# Reading a Nanobody Interface: Mutations on a Helical, Acidic Face of a CGNR Zinc Finger Protein

The target is a CGNR zinc finger domain-containing protein from Bacillales, possibly one domain of a longer chain. The binder is a nanobody, a single antibody domain that recognizes its partner mainly through three loops, CDR1 to CDR3. Nothing here was tested at the bench: the structures and every effect on binding are a model's predictions.

Target sequence: MSKINTDAVTFIGERLCLNFANTASWHNREQPIERLINYETLVYWSKQMEIITLSQEKHLLEQAEISPHQAEKALANAIELREAIFRLFKAVATGQQGNSLDLAILNKYVNQAYSFVEITPKNRGYAFTFHKGQQEMNCMLWPIVQSAVNLLLSEDINRVKLCEGEPCGVLFCDVSRNKSRRWCSMEDCGNRAKAQRHYKKKINQK

Starting nanobody: QVQLVESGGGLVQAEGSLRLSCLVSGDVDFSSYLGWYRQAPGKQREFVARILEDGSTYYADSVRGRFTISKDNSKKTLYLQMGSLQPEDTAVYYCRLIGFGDYWGQGTQVTVSS

Here is the predicted structure of the unmutated complex.
């Protein structure tokens, strides 16, 4: 079973929390592109990220058909968290201080996720797991929250960047050796940015 | 451009059977969620059945035991075998694909006479 040939754009953030933030583009100047258009697409995305099991996927989809209102609320929670994560890391990437409201939103989900944590055996040691919360309709958010916390508290926070391509708005962790990456993709945003500079140069010379 | 085209609907007497087909075309991963929904006149569209990548199936209570969802990955076709049809099964039946997008077919009419 292939572990999903997901679109390279889906993983372009290099971190789970950034990939989650990138499920919508807020930097599209006229029309943001929402990829989490309903709860089922959130479940599908979560399975592609391998952050829910097949058993969880089945359960969540069944619950969404039984309780559409609860699925809508679970999606709204996911979008609330995504927007807080996006704004916090955008602030990091642009040298700005994060908004205290966004941090409060993140902490709300931190408290929820970590209320489900327990220590379980893993291989020859132990690990934190979200076992108690794995049947919650927002269970895909627990590893996302953990990813955000880990990135915010790590040295890699200094590698978080906002794509310089207009109107992209993608967040990514620059894993290049010299921290010199400017665009989420050279083939798309990099080439577009270079073409725009060339066009503007031609117009100004007239 | 993803397209879903249903076929196989029609008029059938109560207790009869029909098999619906949905041909999926375009640039899509057929491992996406595939399902059937229906809408009776004046009612909201409701879930009928879903099949996942691993072949796991789910059914609405109203059709469990009477309907069978299946798919043929090589033909990119989703099926709904409907048995023991009753007048309350009369509806337009839609196939749906959910992946990184959410796509619907045009629908096919199923009419069950008493």
């Amino acid at each position: 079973m292939s572990k999903i040939n997901t679109d390279a754009v889906t993983f372009i953030g290099e971190r789970l929390c950034l990939n989650f933030a990138n499920t919508a583009s807020w930097h599209n100047r006229e029309q943001p592109i929402e990829r989490l258009i309903n709860y089922e697409t959130l479940v599908y995305w979560s399975k592609q990220m391998e952050i829910i099991t097949l058993s969880q996927e089945k359960h969540l989809l069944e619950q969404a058909e039984i309780s559409p209102h609860q699925a809508e609320k679970a999606l709204a929670n996911a979008i609330e968290l995504r927007e807080a994560i996006f704004r916090l890391f955008k602030a990091v990437a642009t040298g700005q201080q994060g908004n205290s409201l966004d941090l409060a939103i993140l902490n709300k989900y931190v408290n929820q996720a970590y209320s489900f944590v327990e220590i379980t055996p893993k291989n020859r040691g132990y690990a934190f797991t979200f076992h108690k919360g794995q049947q919650e309709m927002n269970c895909m958010l627990w590893p996302i929250v953990q990813s955000a916390v880990n990135l915010l508290l790590s040295e890699d926070i200094n590698r978080v960047k906002l794509c310089e391509g207009e109107p992209c708005g993608v967040l990514f962790c620059d894993v290049s050796r010299n921290k010199s990456r400017r665009w989420c993709s050279m083939e798309d945003c990099g080439n577009r940015a270079k073409a725009q500079r060339h066009y503007k140069k031609k117009i100004n010379q007239k | 451009q993803v397209q879903l085209v249903e076929s196989g609907g029609g008029l059938v007497q109560a207790e009869g059977s029909l098999r619906l087909s949905c041909l999926v075309s375009g640039d899509v991963d057929f491992s996406s969620y595939l399902g059937w929904y229906r809408q009776a006149p004046g009612k909201q569209r409701e879930f009928v059945a879903r099949i996942l990548e691993d072949g796991s199936t789910y059914y609405a209570d109203s059709v469990r035991g009477r309907f069978t969802i299946s798919k043929d990955n090589s033909k990119k076709t989703l099926y709904l075998q409907m048995g023991s049809l009753q007048p309350e099964d009369t509806a337009v039946y839609y196939c749906r694909l959910i992946g990184f997008g959410d796509y619907w077919g045009q629908g096919t009419q199923v009419t069950v006479s008493s």

Residues are numbered sequentially along each chain shown, not by an antibody scheme.

In the predicted complex, the nanobody lies mostly across target helices that mix nonpolar residues with many glutamates. In CDR1, binder Y33 packs on target V43, Y44, E57 and L61 and hydrogen-bonds to E57. In CDR2, R50 forms a salt bridge with target E65, L52 rests on L61, and Y58 covers K58 and E62. Framework residues Y37 and F47 also meet E65. In CDR3, I98 packs on target E40 and T41, while F100 sits among T6, T10, Y44 and Q48. Nearby, D102 packs on I37 and hydrogen-bonds to N38.

Each candidate below carries one or two mutations and is compared with the parent sequence, meaning the best design up to that point. A candidate predicted to improve on the parent replaces it; otherwise the parent stays.

## 1. G99V

The mutation puts valine in place of G99 in CDR3, between I98 and F100. With no side chain to offer, G99 only grazes target T41 and Y44.

As a variant of the parent sequence, G99V is predicted to be a weaker binder of the target, and the parent is kept. The model finds no reliable placement for the candidate, so no new contacts can be read. Valine's added bulk may crowd a tight spot close to the helix.

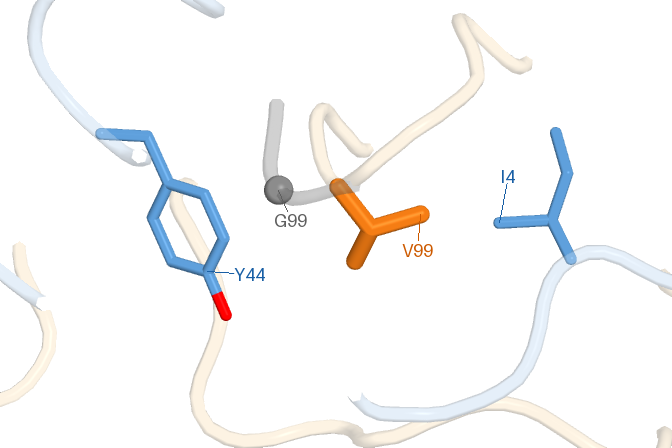
Close-up of G99V, with the old side chain in gray, the new one in orange and target residues I4 and Y44 in blue. Dashes in these pictures mark polar contacts in a single prediction; the text counts only contacts that most of the models share.

## 2. Y33I/I98V

Two mutations arrive together. Y33 in CDR1 packs on target V43, Y44, E57 and L61 and hydrogen-bonds to E57; isoleucine replaces it. I98 in CDR3 packs on E40 and T41; valine, slightly shorter, replaces it.

The pair is predicted to make the nanobody bind the target far better, and this candidate becomes the parent sequence. I33 keeps the packing on Y44 and L61 but gives up the bond to E57, while V98 still covers E40 and T41. Elsewhere, binder R96 gains a salt bridge with E40, R50 now packs on L61, and L52 moves from L61 to K58. The new charge pairing plausibly helps, but the two mutations cannot be credited separately.

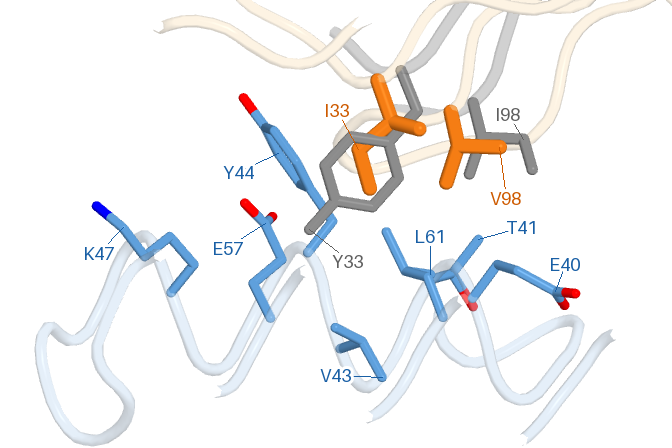
Close-up of Y33I/I98V with target residues E40, T41, V43, Y44, K47, E57 and L61.

## 3. E53Y

E53, in CDR2, forms a salt bridge with target K47. The mutation replaces this acid with a large, neutral tyrosine.

Set against the parent sequence, the E53Y variant is computed to be far inferior in its binding to the target, so the parent stands. No dependable pose emerges for Y53. Losing the negative charge that faces a lysine is a likely part of the cost.

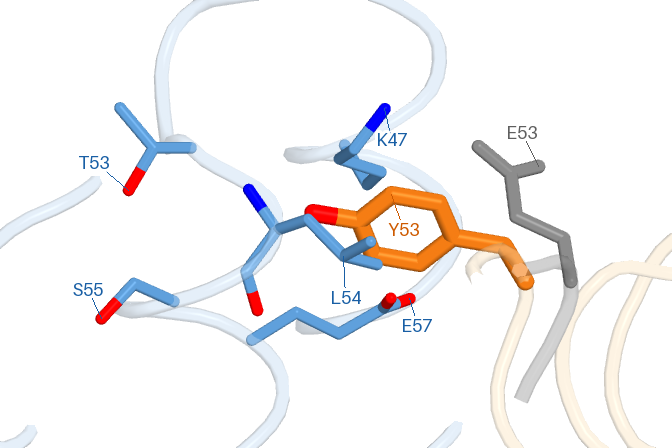
Close-up of E53Y, laid onto the parent's pose, with target residues K47, T53, L54, S55 and E57.

## 4. V98A

V98 packs on target E40 and T41 from CDR3. Alanine keeps the nonpolar character but removes most of the side chain.

As a variant of the parent sequence, V98A is expected to be a much weaker binder of the target, and it is not carried forward. The model cannot place the shortened residue with confidence. The probable reason is lost bulk, since alanine has little surface with which to cover E40 and T41.

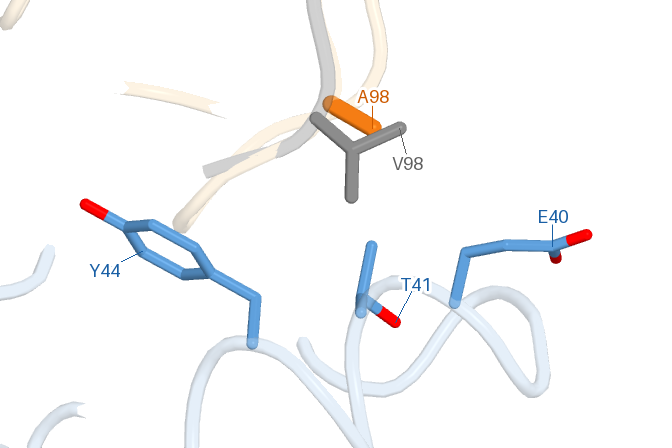
Close-up of V98A with target residues E40, T41 and Y44.

## 5. F100H

F100, near the tip of CDR3, packs on target T10, Y44, W45 and Q48. Histidine keeps a ring, though a smaller and more polar one.

The mutation is predicted to make the nanobody bind the target far worse, leaving the parent sequence in place. H100 has no trustworthy pose. Its polarity probably suits this largely nonpolar contact, shared with Y44 and W45, less well than phenylalanine does.

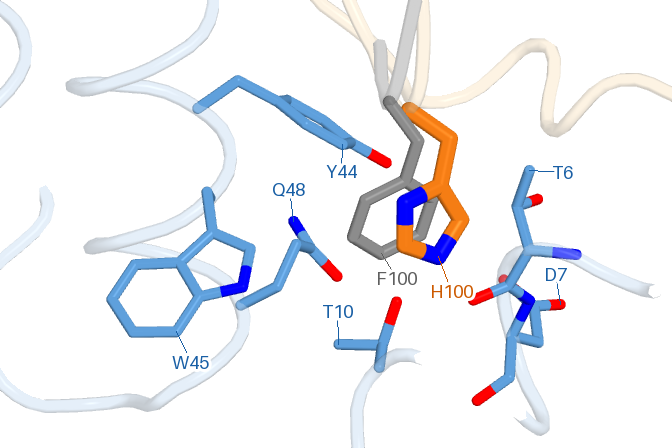
Close-up of F100H, laid onto the parent's pose, with target residues T6, D7, T10, Y44, W45 and Q48.

## 6. D54W/S56Y

Both mutations enlarge CDR2. D54 packs on the target's own L54 and becomes tryptophan; S56, which makes only slight contact with target K58, becomes tyrosine.

Set against the parent sequence, the D54W/S56Y variant is computed to be far inferior in its binding, and the parent is retained. Neither new ring is placed with any certainty. Two bulky aromatics may be more than this part of the interface can hold, but the test does not show which one matters.

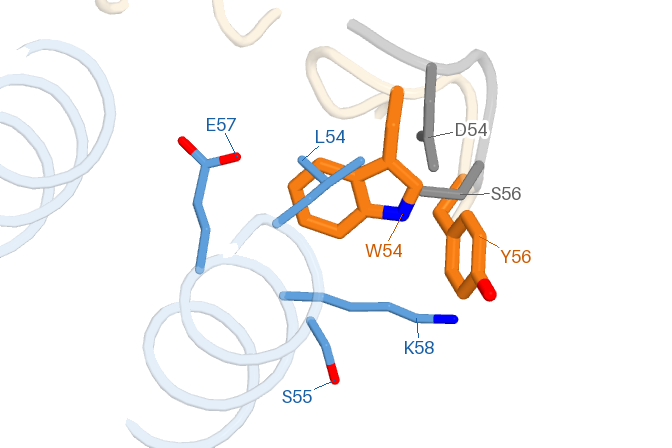
Close-up of D54W/S56Y, laid onto the parent's pose, with target residues L54, S55, E57 and K58.

## 7. L52Q/G99I

This candidate changes two loops. L52 in CDR2 packs on target K58 and becomes polar glutamine. G99 in CDR3, lightly touching T41 and Y44, becomes isoleucine.

As a variant of the parent sequence, L52Q/G99I is predicted to be a far weaker binder of the target, and the parent remains. No contacts can be assigned to either new residue. The bulk at position 99 recalls G99V and may be a problem again, though the swap at L52 could contribute just as much.

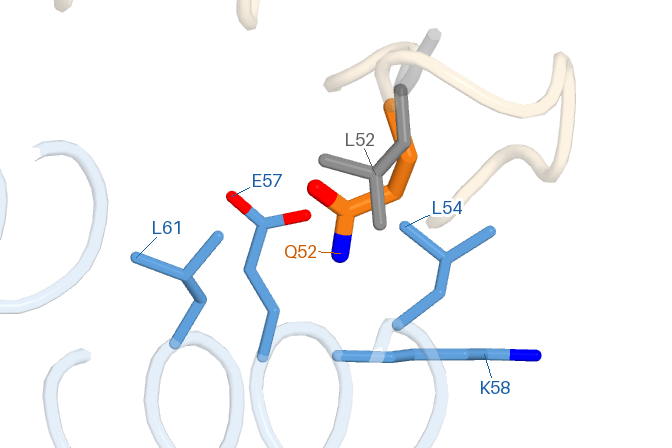
Close-up of L52Q, laid onto the parent's pose, with target residues L54, E57, K58 and L61.

## 8. R50I/F100I

R50 in CDR2 packs on target L61 and forms a salt bridge with E65. F100 in CDR3 packs on T10, Y44, W45 and Q48. Isoleucine replaces both.

Together the mutations are expected to make the nanobody bind the target far worse, so the parent sequence carries on. The predicted pose is too uncertain to interpret. Isoleucine has no charge with which to answer E65 and no aromatic ring to fill the place of F100; either loss might be responsible.

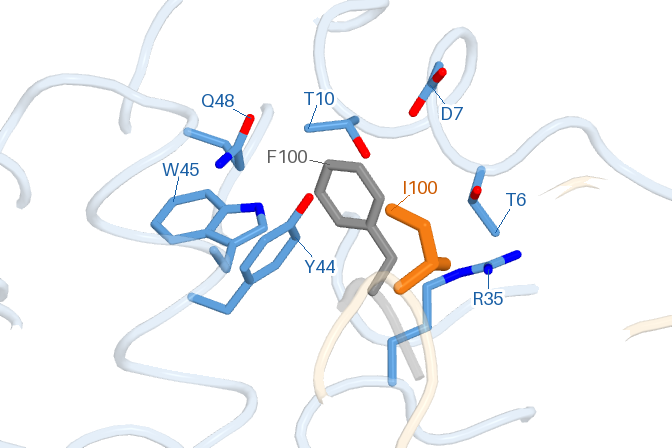
Close-up of F100I, laid onto the parent's pose, with target residues T6, D7, T10, R35, Y44, W45 and Q48.

## 9. Y58D

Y58, toward the end of CDR2, packs on target E62. Aspartate is smaller and negatively charged.

Set against the parent sequence, the Y58D variant is found by the model to be far inferior in its binding to the target, and it is set aside. D58 has no confident placement. An acid introduced beside the acidic E62 would be expected to meet repulsion, which is the simplest reading.

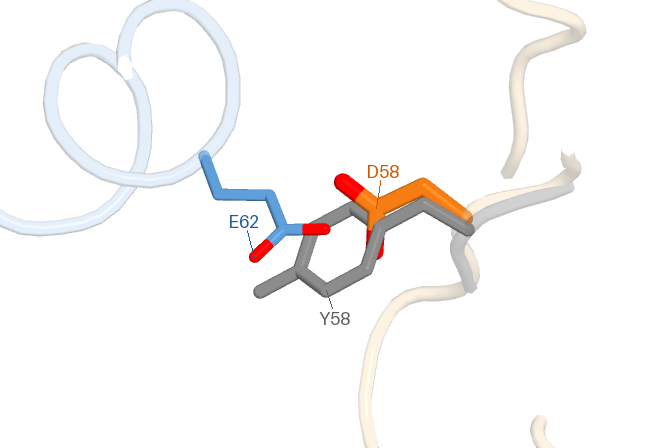
Close-up of Y58D, laid onto the parent's pose, with target residue E62.

## 10. L52Y/D54S

Two neighboring CDR2 positions change. L52, packed on target K58, becomes the larger tyrosine, and D54, packed on target L54, becomes the small, neutral serine.

As a variant of the parent sequence, L52Y/D54S is predicted to be a much weaker binder of the target, and the parent does not change. Neither residue settles into a reliable pose. Tyrosine may be too large where leucine fits, but the loss of D54 is an equally open explanation.

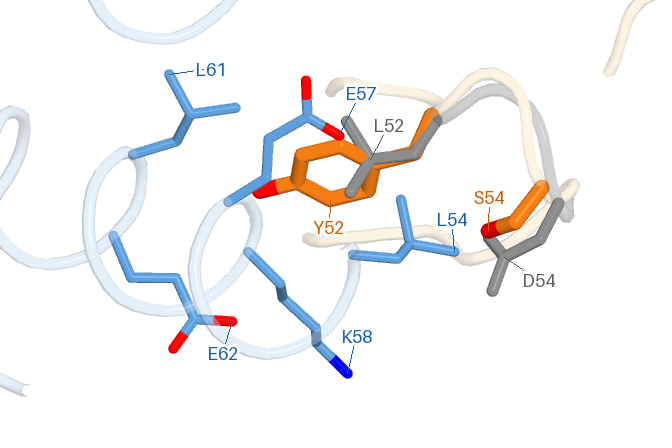
Close-up of L52Y/D54S, laid onto the parent's pose, with target residues L54, E57, K58, L61 and E62.

## 11. Y58S

Position 58 is tested again, still starting from a tyrosine that packs on target E62. Serine removes the ring and keeps a hydroxyl on a much smaller side chain.

The mutation is predicted to make the nanobody bind the target better, and the candidate becomes the new parent sequence. S58 now hydrogen-bonds to E62. A small, uncharged polar group seems to suit this glutamate, trading broad packing for a specific bond.

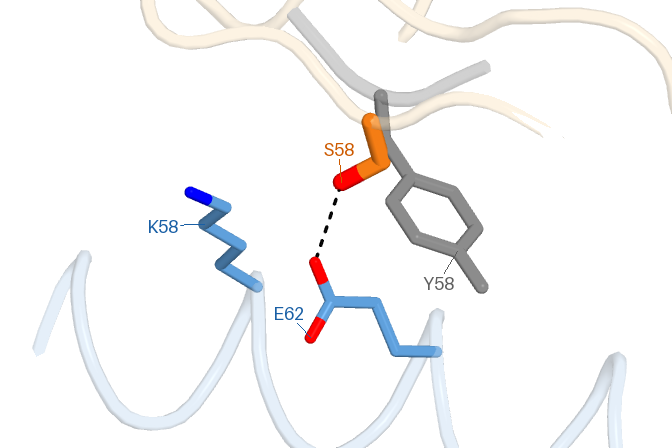
Close-up of Y58S with target residues K58 and E62.

## 12. S58N/G99T

S58, hydrogen-bonded to target E62, becomes the larger amide asparagine. G99, barely in contact with T41 and Y44, becomes threonine.

Set against the parent sequence, the S58N/G99T variant is computed to be far inferior in its binding, and the parent is kept. Locally the contacts look richer: N58 keeps the bond to E62 and packs on K58 and E62, while T99 packs on Y44. But F100 leaves T10, Y44 and Q48 for T23 and R35. A side chain at position 99 may displace its neighbor F100, although the pair leaves this unproven.

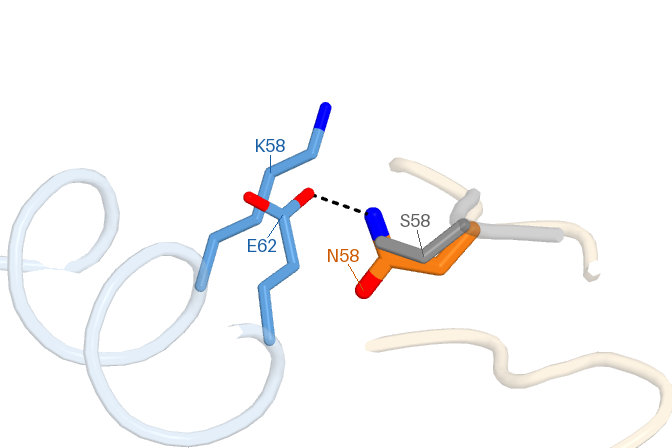
Close-up of S58N with target residues K58 and E62.

## 13. L52P

L52 in CDR2 packs on target K58. Proline is also nonpolar, but it is more compact and stiffens the backbone.

As a variant of the parent sequence, L52P is predicted to be a far weaker binder of the target, so the parent persists. P52 loses K58 and makes only marginal contact with E57. The likely reason is that proline's short ring cannot cover the lysine as leucine does.

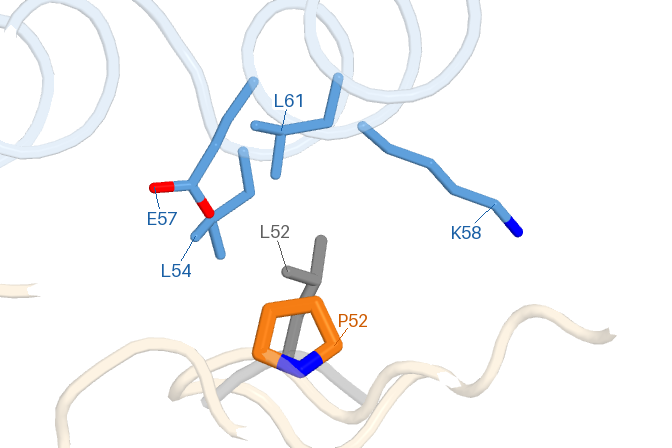
Close-up of L52P with target residues L54, E57, K58 and L61.

## 14. Y103L

Y103 lies at the end of CDR3 and has no lasting contact with the target. Leucine keeps a nonpolar side chain but drops the ring and its hydroxyl.

The mutation is expected to make the nanobody bind the target far worse, and the parent sequence is unchanged. L103 has no steady target contact either, so the interface does not explain the result. An indirect effect on the shape of CDR3 is possible.

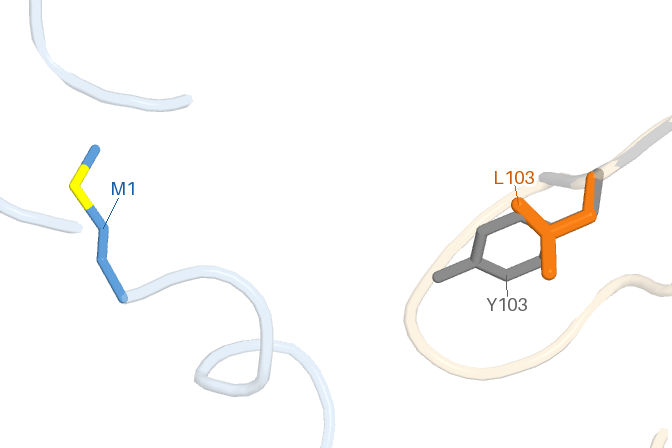
Close-up of Y103L with target residue M1.

## 15. F100M

F100 now packs on target T6, T10, Y44, W45 and Q48. Methionine is nonpolar and flexible, with no ring.

Set against the parent sequence, the F100M variant is predicted to be nearly indistinguishable in its binding to the target; the parent is kept. M100 holds Y44 and W45 and adds R35, but loses T6, T10 and Q48. A long nonpolar side chain apparently can stand in for the ring here.

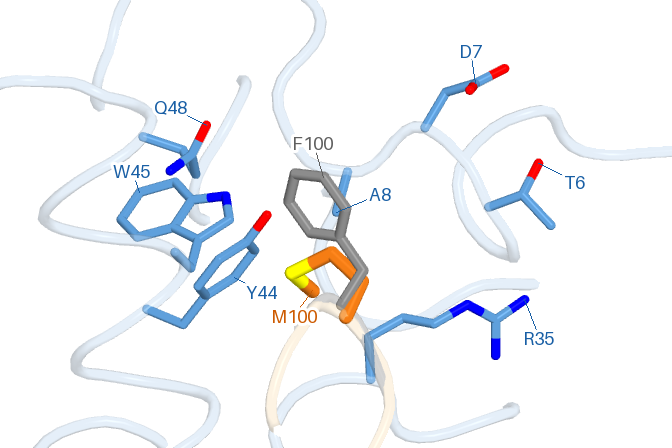
Close-up of F100M with target residues T6, D7, A8, R35, Y44, W45 and Q48.

## 16. Y103F

Y103 again has no steady target contact. Phenylalanine preserves the ring and removes only the hydroxyl.

As a variant of the parent sequence, Y103F is predicted to be about as effective a binder of the target, and the parent stays. F103 makes no lasting contact either. Beside Y103L, this suggests that the ring matters more than the hydroxyl, probably within the nanobody itself.

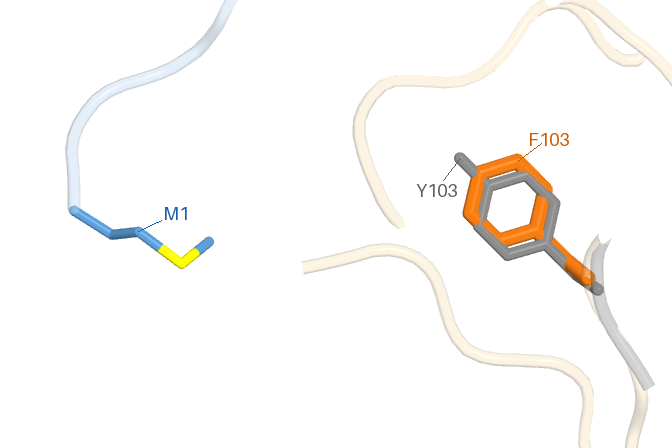
Close-up of Y103F with target residue M1.

## 17. I33E/S58R

I33 in CDR1 packs on target Y44 and L61 and becomes glutamate. S58 in CDR2, hydrogen-bonded to E62, becomes arginine.

The two mutations are predicted to make the nanobody bind the target far worse, and the parent sequence is retained. No reliable pose is available. Glutamate brings charge to a nonpolar contact and is a plausible culprit, but the effect of the arginine cannot be separated from it.

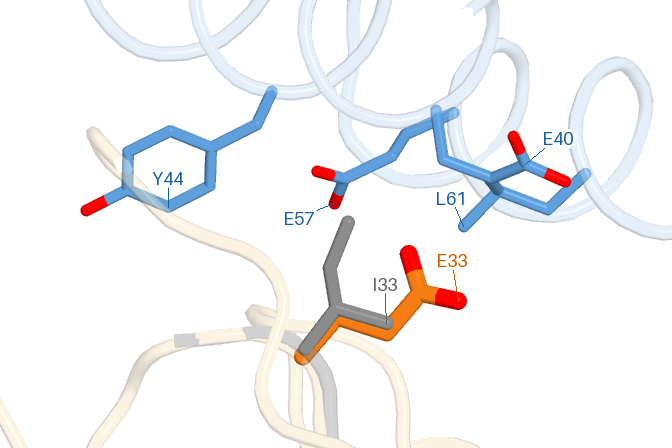
Close-up of I33E, laid onto the parent's pose, with target residues E40, Y44, E57 and L61.

## The final design

The best design overall is the parent from candidate 11, which carries Y33I, I98V and Y58S. It is predicted to bind far better than the starting nanobody, with a confidently modelled interface.

Final nanobody: QVQLVESGGGLVQAEGSLRLSCLVSGDVDFSSILGWYRQAPGKQREFVARILEDGSTSYADSVRGRFTISKDNSKKTLYLQMGSLQPEDTAVYYCRLVGFGDYWGQGTQVTVSS

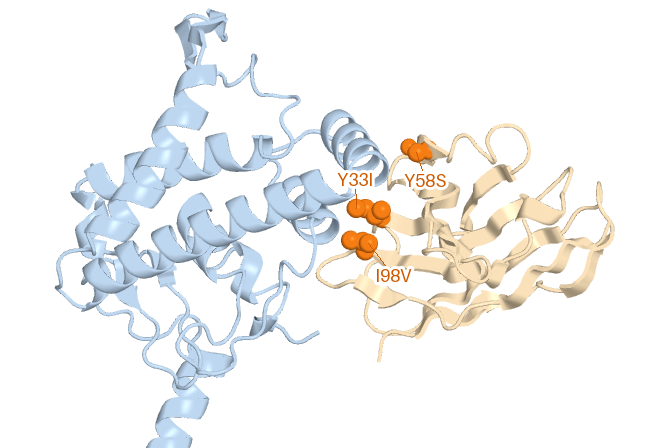
The whole final complex, target in pale blue and binder in pale orange, with the side chains that differ from the start shown as orange spheres.

## What this target asks of a binder

The predictions favor a nonpolar core ringed by well-placed charges. At position 33, isoleucine packs on target Y44 and L61; glutamate there is a poor prospect, though it was tried only alongside S58R. Position 98 favors valine over alanine, which seems too small to cover E40 and T41. Position 100 wants a sizeable nonpolar side chain against Y44 and W45: phenylalanine and methionine are predicted to serve about equally, histidine poorly, and isoleucine did badly in a pair.

Around this core, basic residues suit the target's glutamates. R96 pairs with E40 and R50 with E65, though R50 was replaced only together with F100. E53 is worth keeping, since its replacement by tyrosine is predicted to be costly. D102, never varied, reaches I37 and N38.

Position 58 favors a small, neutral, polar residue: serine bonds to E62, whereas aspartate likely repels it. Leucine is the safest choice at 52, with proline clearly disfavored and glutamine and tyrosine failing only in pairs. Changes at D54 also fared badly, but always with a partner.

Finally, glycine is best left at 99, where every larger residue tried came with a predicted loss, and an aromatic ring at 103, even though it has no steady contact with the target.